Biochemist: What surface does the binder cover on this DUF4326 domain-containing protein?

The target sequence: MPERIQRKRTAGWRMPEGAIYVGRPSRWGNPIRITPERGRFCTMYRVHGSPLDLTGGPSYCDMATARHFAAWLFECDLLNGRYPNYPSLDQIRRELAGHDLACWCPPRRVSPNGSLCEINCHADVLLEIANSQDEQGSVTP

The starting binder: GLEEELKGLSLEEKVKILAKRFAETKSEKIKDEIVMIFVKYLVEGDFDEVMRLMRRNKVEDELRKRIAKGYGEWSRINNQ

Backbone model:
């Protein structure tokens, strides 16, 4: 089963064979950016770059929350065709299916109810799209 | 109110009903109320589970974006 893995900065860490890095600046990077900004009492994390963000996007009080919403908004924009310069859904399925996908984000965690937390970053969205395709209806190229 | 109509239902049932009401109503006031209820669920409940349910029940694009905005506004007010 393909997995989302965390790329590490530690000496000796290597990208596993067959894994694909999907963070920036690769073509698979999340078009939605998280940018720190000064809040009155703490750092806020602004989630911006959605094509519909006319006013700069929302801010959140911690990075984990910002990652969740960035991934959630990425999924929404991607599935609604809002990224004309991003690889197509067909390209995602064709090129990423069966590969572990690497990014810097923390691993997915098990929620309190025992289920795997499904979406922690945009790479989790890519992993799901790439590997959940129904192949029964496809005609070979 | 609207929240009282949902008393006793499971979280998933609440998500489904609220999403349907959002899609059906023409009232911005009711849409705003629904967004606020979702933000409350995220703030006061199991954030990850609420996010999962909204994603699995394919809540519509407009609602999803307004919830993201509303939670961000809550974050600014309550943490800054």
């Amino acid at each position: 089963m393909p997995e989302r893995i965390q790329r590490k900065r530690t000496a000796g860490w290597r990208m596993p064979e067959g894994a694909i890095y999907v963070g920036r600046p690769s073509r698979w990077g999340n078009p939605i950016r998280i940018t720190p900004e000064r809040g009155r009492f703490c750092t806020m994390y602004r989630v911006h770059g959605s094509p519909l963000d006319l006013t700069g996007g929302p801010s959140y009080c911690d990075m984990a929350t910002a990652r969740h919403f960035a991934a959630w908004l990425f999924e929404c924009d991607l599935l609604n065709g809002r990224y004309p310069n991003y690889p197509s859904l067909d390209q995602i399925r064709r090129e990423l299916a069966g590969h572990d996908l690497a990014c810097w984000c923390p691993p997915r965690r098990v929620s309190p109810n025992g289920s795997l937390c499904e979406i922690n970053c945009h790479a989790d969205v890519l992993l799901e799209i790439a590997n959940s395709q129904d192949e029964q209806g496809s005609v070979t190229p | 109110g609207l929240e009282e109509e949902l008393k006793g239902l499971s979280l998933e049932e609440k998500v489904k009903i609220l999403a349907k009401r959002f899609a059906e109503t023409k009232s911005e006031k009711i849409k705003d109320e629904i967004v606020m209820i979702f933000v409350k669920y995220l703030v006061e409940g199991d954030f990850d589970e609420v996010m999962r349910l909204m994603r699995r029940n394919k809540v519509e694009d407009e609602l999803r974006k307004r919830i993201a905005k509303g939670y961000g506004e809550w974050s600014r007010i309550n943490n800054q």

Structural biologist: Mainly a target helix bearing His68, Phe69, Trp72 and Leu73, with neighbouring loops and the acidic Glu75, Glu118 and Glu128. The binder's fourth and fifth helices lie across it. All structures and binding outcomes here are computed, not measured.

Biochemist: F47L in the binder: keep or toss, going by predicted binding?

Structural biologist: Either; it is about the same, so the starting design remains our reference. Phe47, in the fourth helix, rests against the target's Thr65, His68 and Phe69. Leucine only grazes the first two, suggesting that the ring's extra contact is dispensable.

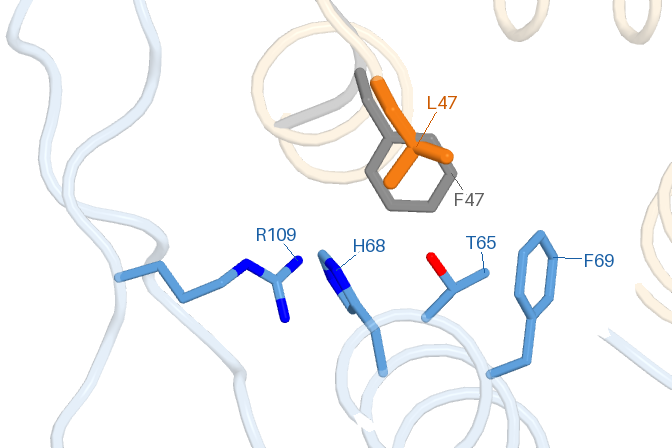
F47L beside target Thr65, His68 and Phe69, with the old side chain gray, the new one orange and target residues blue. Dashes in these pictures mark polar contacts in a single prediction; the text goes by what most predictions agree on, which may be fewer bonds.

Biochemist: Does the R64A candidate retain less predicted affinity than the reference?

Structural biologist: No, it holds far more, and becomes the reference. Arg64, in the fifth helix, lies against the target's Trp72 and Cys76 and forms a salt bridge with Glu75. Alanine keeps only the Trp72 contact, but binder Arg55 and Val59 now reach that ring too. Removing a long side chain may let the binder settle around the tryptophan, outweighing the lost bridge.

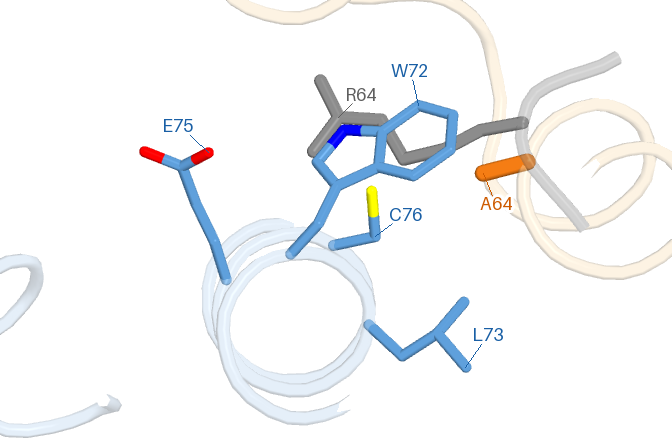
R64A with target Trp72, Glu75 and Cys76.

Biochemist: So if I introduce A68L, does predicted binding go down?

Structural biologist: Yes, sharply. Ala68, in the fifth helix, sits against the target's Phe69 and Leu73, with a backbone hydrogen bond to Tyr60. Leucine keeps these and adds Trp72, but binder Lys65 loses target Ser50, Leu52 and Asp77. The extra bulk probably pushes a close-fitting helix out of place.

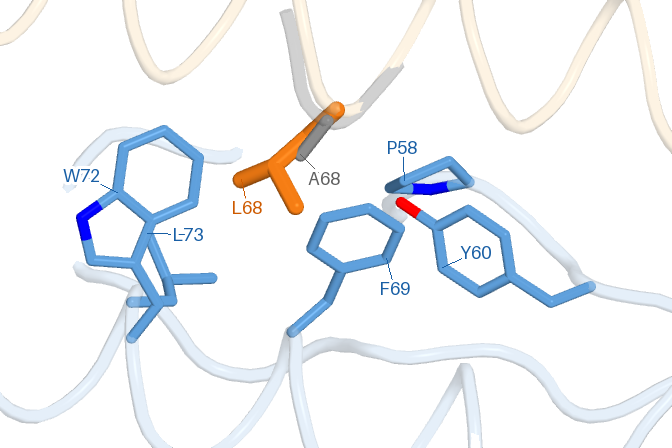
A68L with target Tyr60, Phe69, Trp72 and Leu73.

Biochemist: Tell me whether R56E gains or loses affinity in the model.

Structural biologist: It loses a great deal. Arg56, in the fourth helix, forms salt bridges with the target's Glu118 and Glu128. Glutamate finds no lasting contact, and presumably replaces attraction with repulsion at this acidic patch.

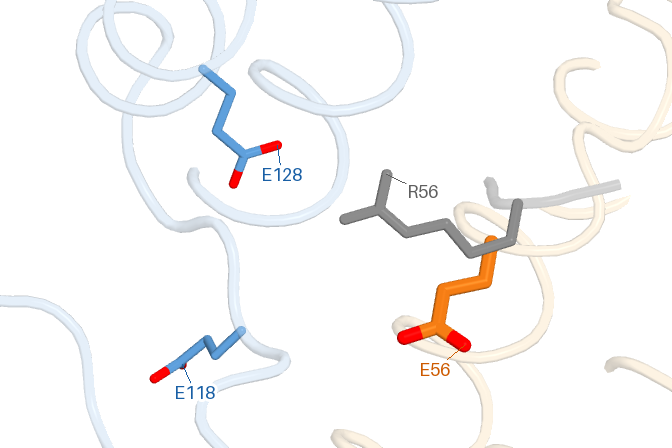
R56E with target Glu118 and Glu128.

Biochemist: And next door, is R55Y one to keep or toss?

Structural biologist: Toss; predicted binding is far worse. Binder Arg55 lies along the target's Trp72 and Ile119 while pairing with Glu75, Glu118 and Glu128. The tyrosine candidate cannot be placed reliably, so its contacts are unknown, but a neutral ring cannot replace those salt bridges.

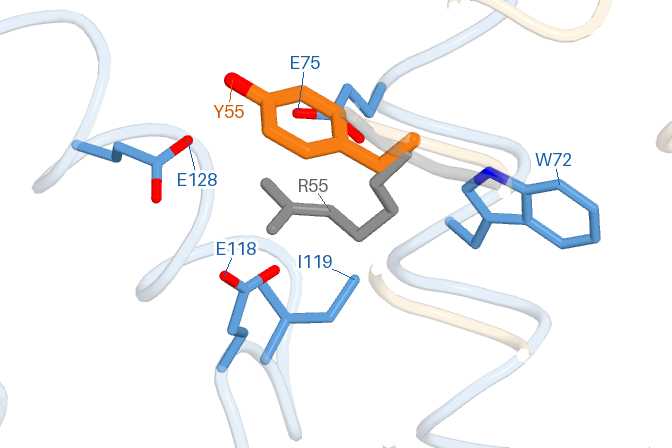
R55Y laid onto the earlier design's pose, with target Trp72, Glu75, Glu118, Ile119 and Glu128.

Biochemist: Is R52Y expected to retain less affinity than the reference?

Structural biologist: Yes, it retains less. Arg52, also in the fourth helix, leans on the target's Glu118, whereas tyrosine lies against Leu116. Binder Arg55 and Arg56 both lose their bridges to Glu118, and binder Asp48 ends up near its like charge. The substitution seems to unsettle the surrounding charge network.

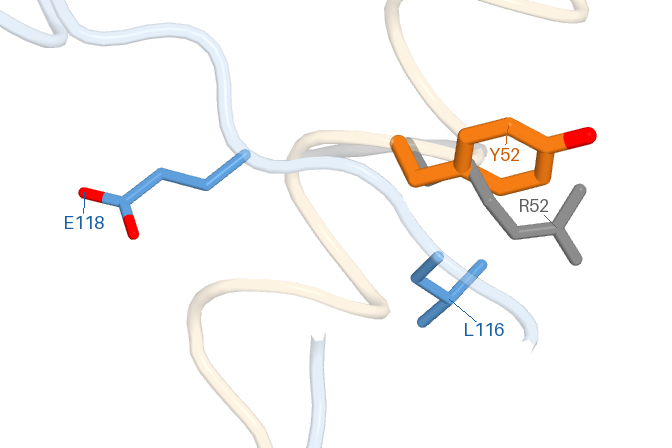
R52Y with target Leu116 and Glu118.

Biochemist: If I put in N79I, does computed binding fall?

Structural biologist: No, it holds about steady, and the reference stands. Asn79, at the end of the fifth helix, touches the target's Cys61, as does isoleucine. This edge position seems to accept polar and nonpolar side chains alike.

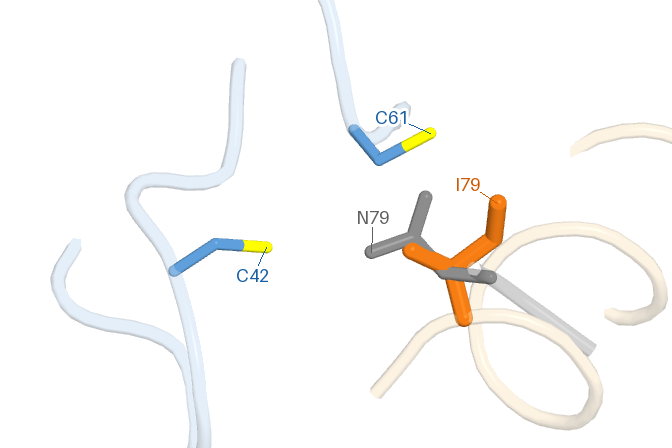
N79I with target Cys42 and Cys61.

Biochemist: Does K65F gain or lose predicted affinity?

Structural biologist: It gains, and this candidate, carrying R64A too, becomes the reference. Lys65, in the fifth helix, touches the target's Leu52 and Leu73, hydrogen-bonds to Ser50 and pairs with Asp77. Phenylalanine gives up the polar bonds and nestles against Ser50, Leu52, Asp53 and Leu73, while binder Ala64 picks up Cys76. A nonpolar group probably suits the two leucines better than a charge that is costly to pull from water.

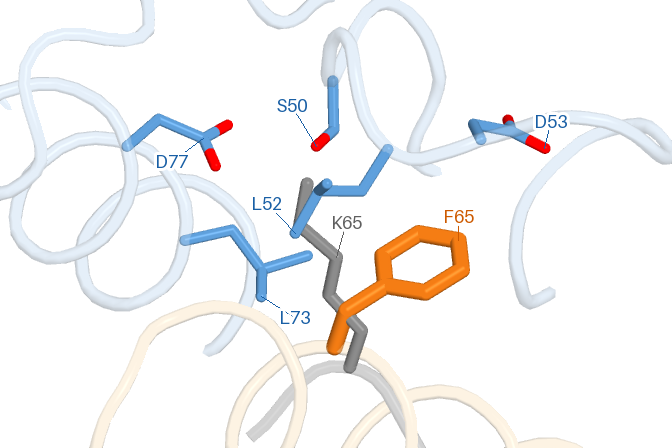
K65F with target Ser50, Leu52, Asp53, Leu73 and Asp77.

Biochemist: R55K: keep or toss, according to the predictions?

Structural biologist: Toss; binding worsens greatly. Lysine retains arginine's contacts with the target's Trp72 and Ile119 but none of its salt bridges. Charge alone is evidently insufficient: arginine's longer reach and broad guanidinium group can probably engage several carboxylates where a single amine cannot.

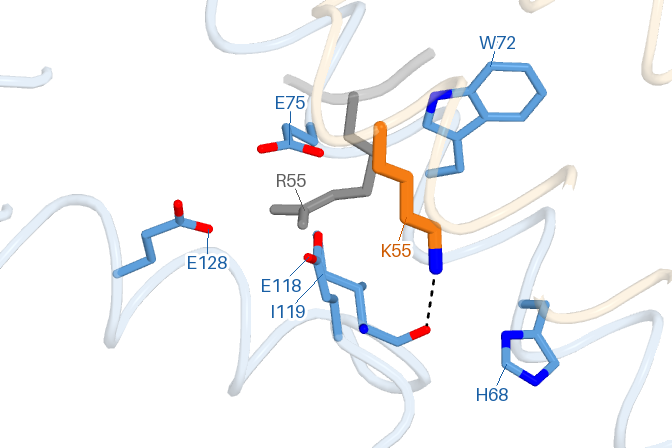
R55K with target Trp72, Glu75, Glu118, Ile119 and Glu128.

Biochemist: Does R55L hold less modelled affinity than the reference?

Structural biologist: Yes, far less. Leucine touches only the target's Trp72, losing Ile119 and the glutamates, and binder Arg56 loses its bridges as well. Taken with tyrosine and lysine, this suggests that Arg55 anchors the binder to the acidic patch.

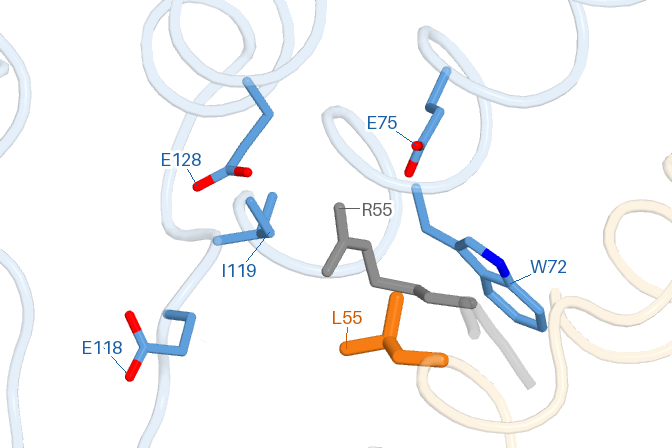
R55L with target Trp72, Glu75, Glu118, Ile119 and Glu128.

Biochemist: With L42M, does predicted binding go down?

Structural biologist: No, it stays roughly level, so Leu42 remains. From the binder's third helix, it just brushes the target's Phe69. Flexible methionine makes fuller contact, but binder Arg56 loses Glu128 and binder Asp61 loses Cys76 and Asn80. Gains and losses may cancel.

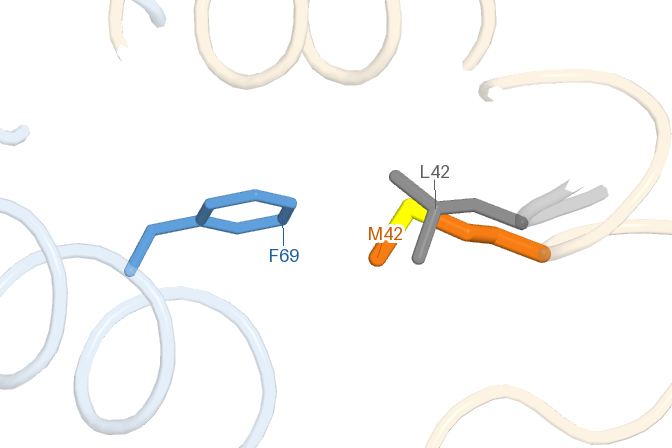
L42M with target Phe69.

Biochemist: Tell me whether S75A is predicted to gain or lose affinity.

Structural biologist: Neither; it is essentially unchanged, and the reference stays. Ser75, in the fifth helix, touches the target's Tyr60 and hydrogen-bonds to the backbone of Cys61. Alanine, lacking the hydroxyl, only skims Cys61. Either that bond is worth little, or new contacts, such as binder Arg76 against target Met44, compensate.

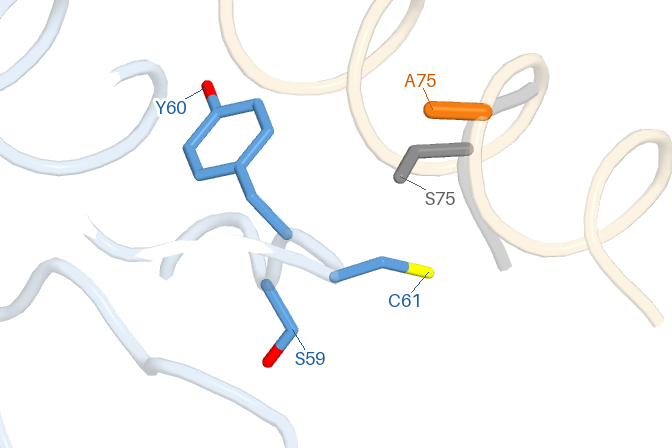
S75A with target Tyr60 and Cys61.

Biochemist: Would you keep or toss D61F?

Structural biologist: Toss; modelled binding worsens. Asp61, early in the fifth helix, touches the target's Leu52, Cys76 and Asn80 and pairs with Arg82, despite sitting near negatively charged Asp77. Phenylalanine contacts Leu52, Leu73, Cys76 and Asp77 but forfeits the salt bridge. Binder Phe65 also loses Ser50 and Leu52, so the two rings may compete for room.

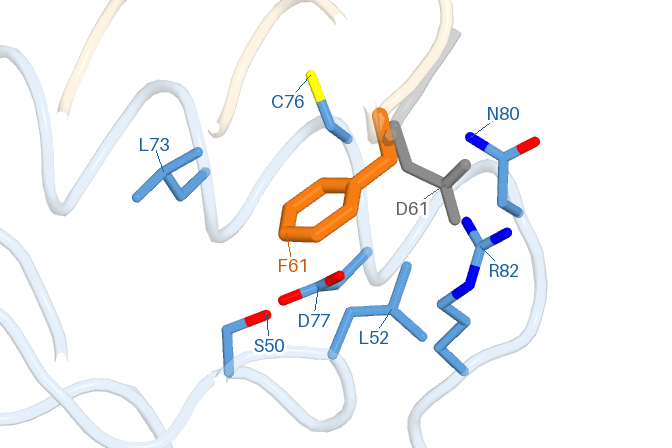
D61F with target Leu52, Leu73, Cys76, Asp77, Asn80 and Arg82.

Biochemist: Does A64R retain less computed affinity than the reference?

Structural biologist: Yes, much less. Like alanine, the restored arginine touches the target's Trp72 and Cys76, and it recovers the Glu75 bridge. However, binder Val59 comes off Trp72, Asp61 off target Leu52 and Arg56 off Glu128. With Phe65 present too, a close fit appears to matter more here than an added ion pair.

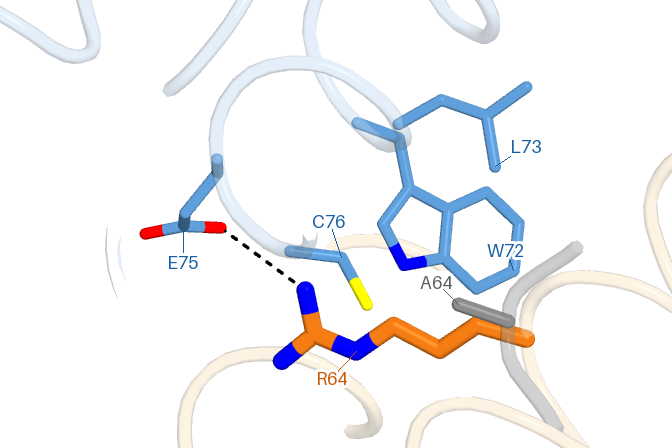
A64R with target Trp72, Glu75 and Cys76.

Biochemist: If I introduce F65L, is binding expected to drop?

Structural biologist: No, it holds about steady, and Phe65 stays. Leucine keeps the target's Leu52, Asp53 and Leu73, losing Ser50, while binder Lys69 gains a salt bridge to Asp53. The site seems to favor a sizeable nonpolar side chain without requiring a ring.

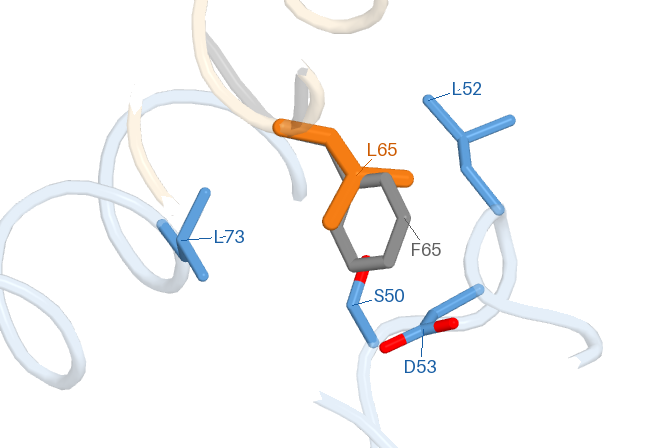
F65L with target Ser50, Leu52, Asp53 and Leu73.

Biochemist: Does R52K gain or lose affinity in the predictions?

Structural biologist: Neither, to speak of, so Arg52 remains. Lysine leans on the target's Glu118 as arginine does. Binder Arg56 loses its Glu128 bridge, while binder Asp48 gains a hydrogen bond to target Ser111. Given the tyrosine result, a flexible, positive side chain appears to be what counts.

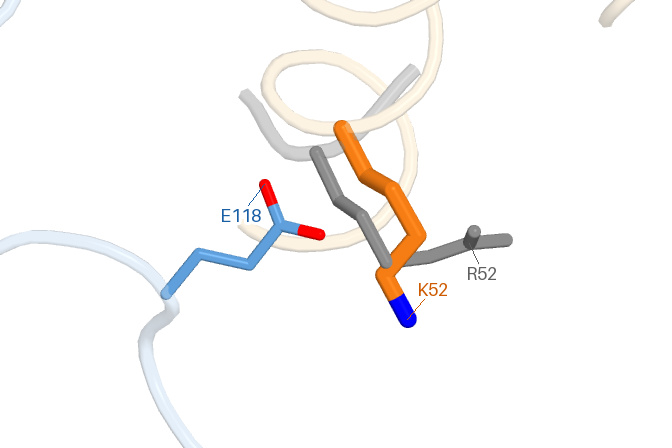
R52K with target Glu118.

Biochemist: G72M: keep or toss, on predicted binding?

Structural biologist: Toss; it is far worse. Gly72, in the fifth helix, makes only glancing contact with the target's Pro58, Ser59 and Tyr60. The methionine candidate has no dependable bound arrangement to inspect. My inference is that the helix passes too close to this loop to fit a long side chain.

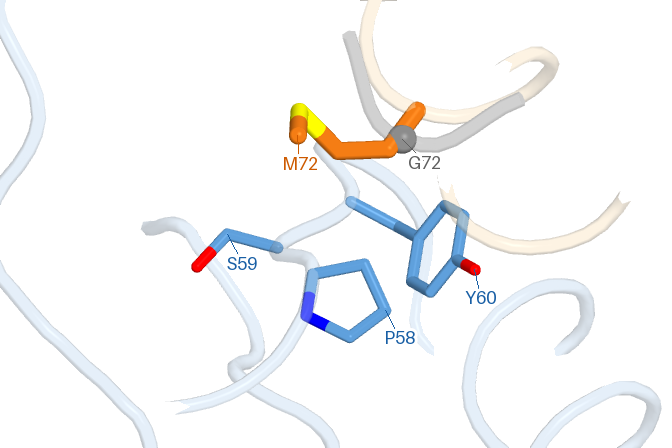
G72M with target Pro58, Ser59 and Tyr60.

Biochemist: Is A64E predicted to retain less affinity than the reference?

Structural biologist: Yes, far less. Binder Ala64 fits against the target's Trp72 and Cys76, whereas the glutamate candidate's placement is too uncertain to give contacts. Glutamate would add bulk and a negative charge near target Glu75. Since arginine also fares badly, size may be the shared problem.

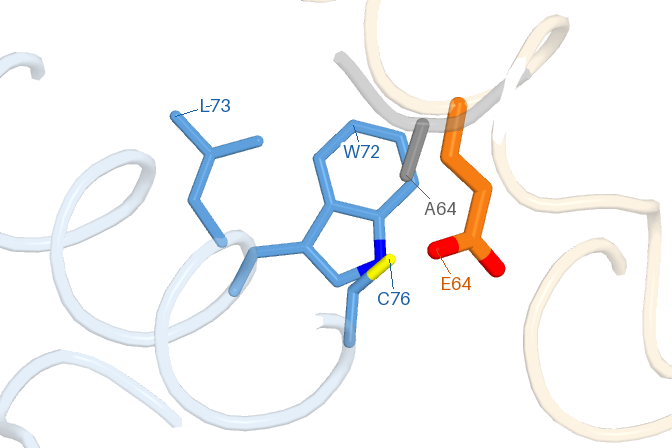
A64E with target Trp72, Leu73 and Cys76.

Biochemist: Which design comes out best overall?

Structural biologist: The one carrying R64A and K65F. Its interface is confidently modelled, and its predicted binding is far better than the starting design's.

Its sequence: GLEEELKGLSLEEKVKILAKRFAETKSEKIKDEIVMIFVKYLVEGDFDEVMRLMRRNKVEDELAFRIAKGYGEWSRINNQ

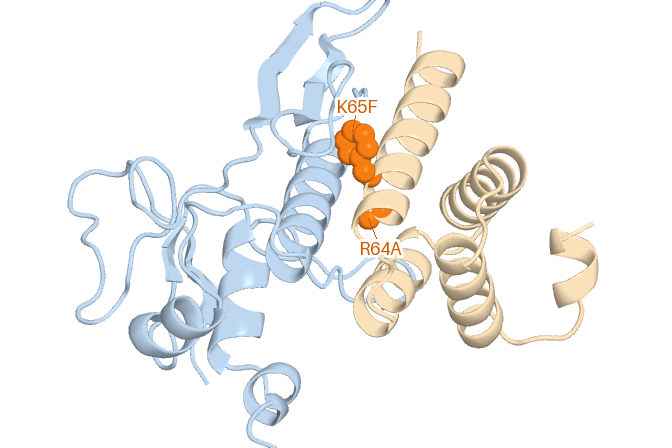
The final complex, with the target pale blue, the binder pale orange and the side chains that differ from the start as orange spheres.

Biochemist: So what does this target want from a binder?

Structural biologist: The predictions favor positive charge facing the target's Glu75, Glu118 and Glu128: specifically arginine at binder position 55, supported by Arg56 and by arginine or lysine at 52. Against the target's Phe69, Trp72 and Leu73 and the loop around Ser59, they favor small residues that let the fifth helix lie close: Ala64, Ala68 and Gly72. Binder position 65 does well with phenylalanine or leucine between the target's Leu52 and Leu73, and binder Asp61 is worth retaining opposite Arg82. Positions 42, 47, 75 and 79 tolerate the one substitution tried at each.

The predictions argue against bulk at binder positions 64, 68 and 72, an aromatic ring at 52 or 61, negative charge at 56, and replacing Arg55, even with lysine.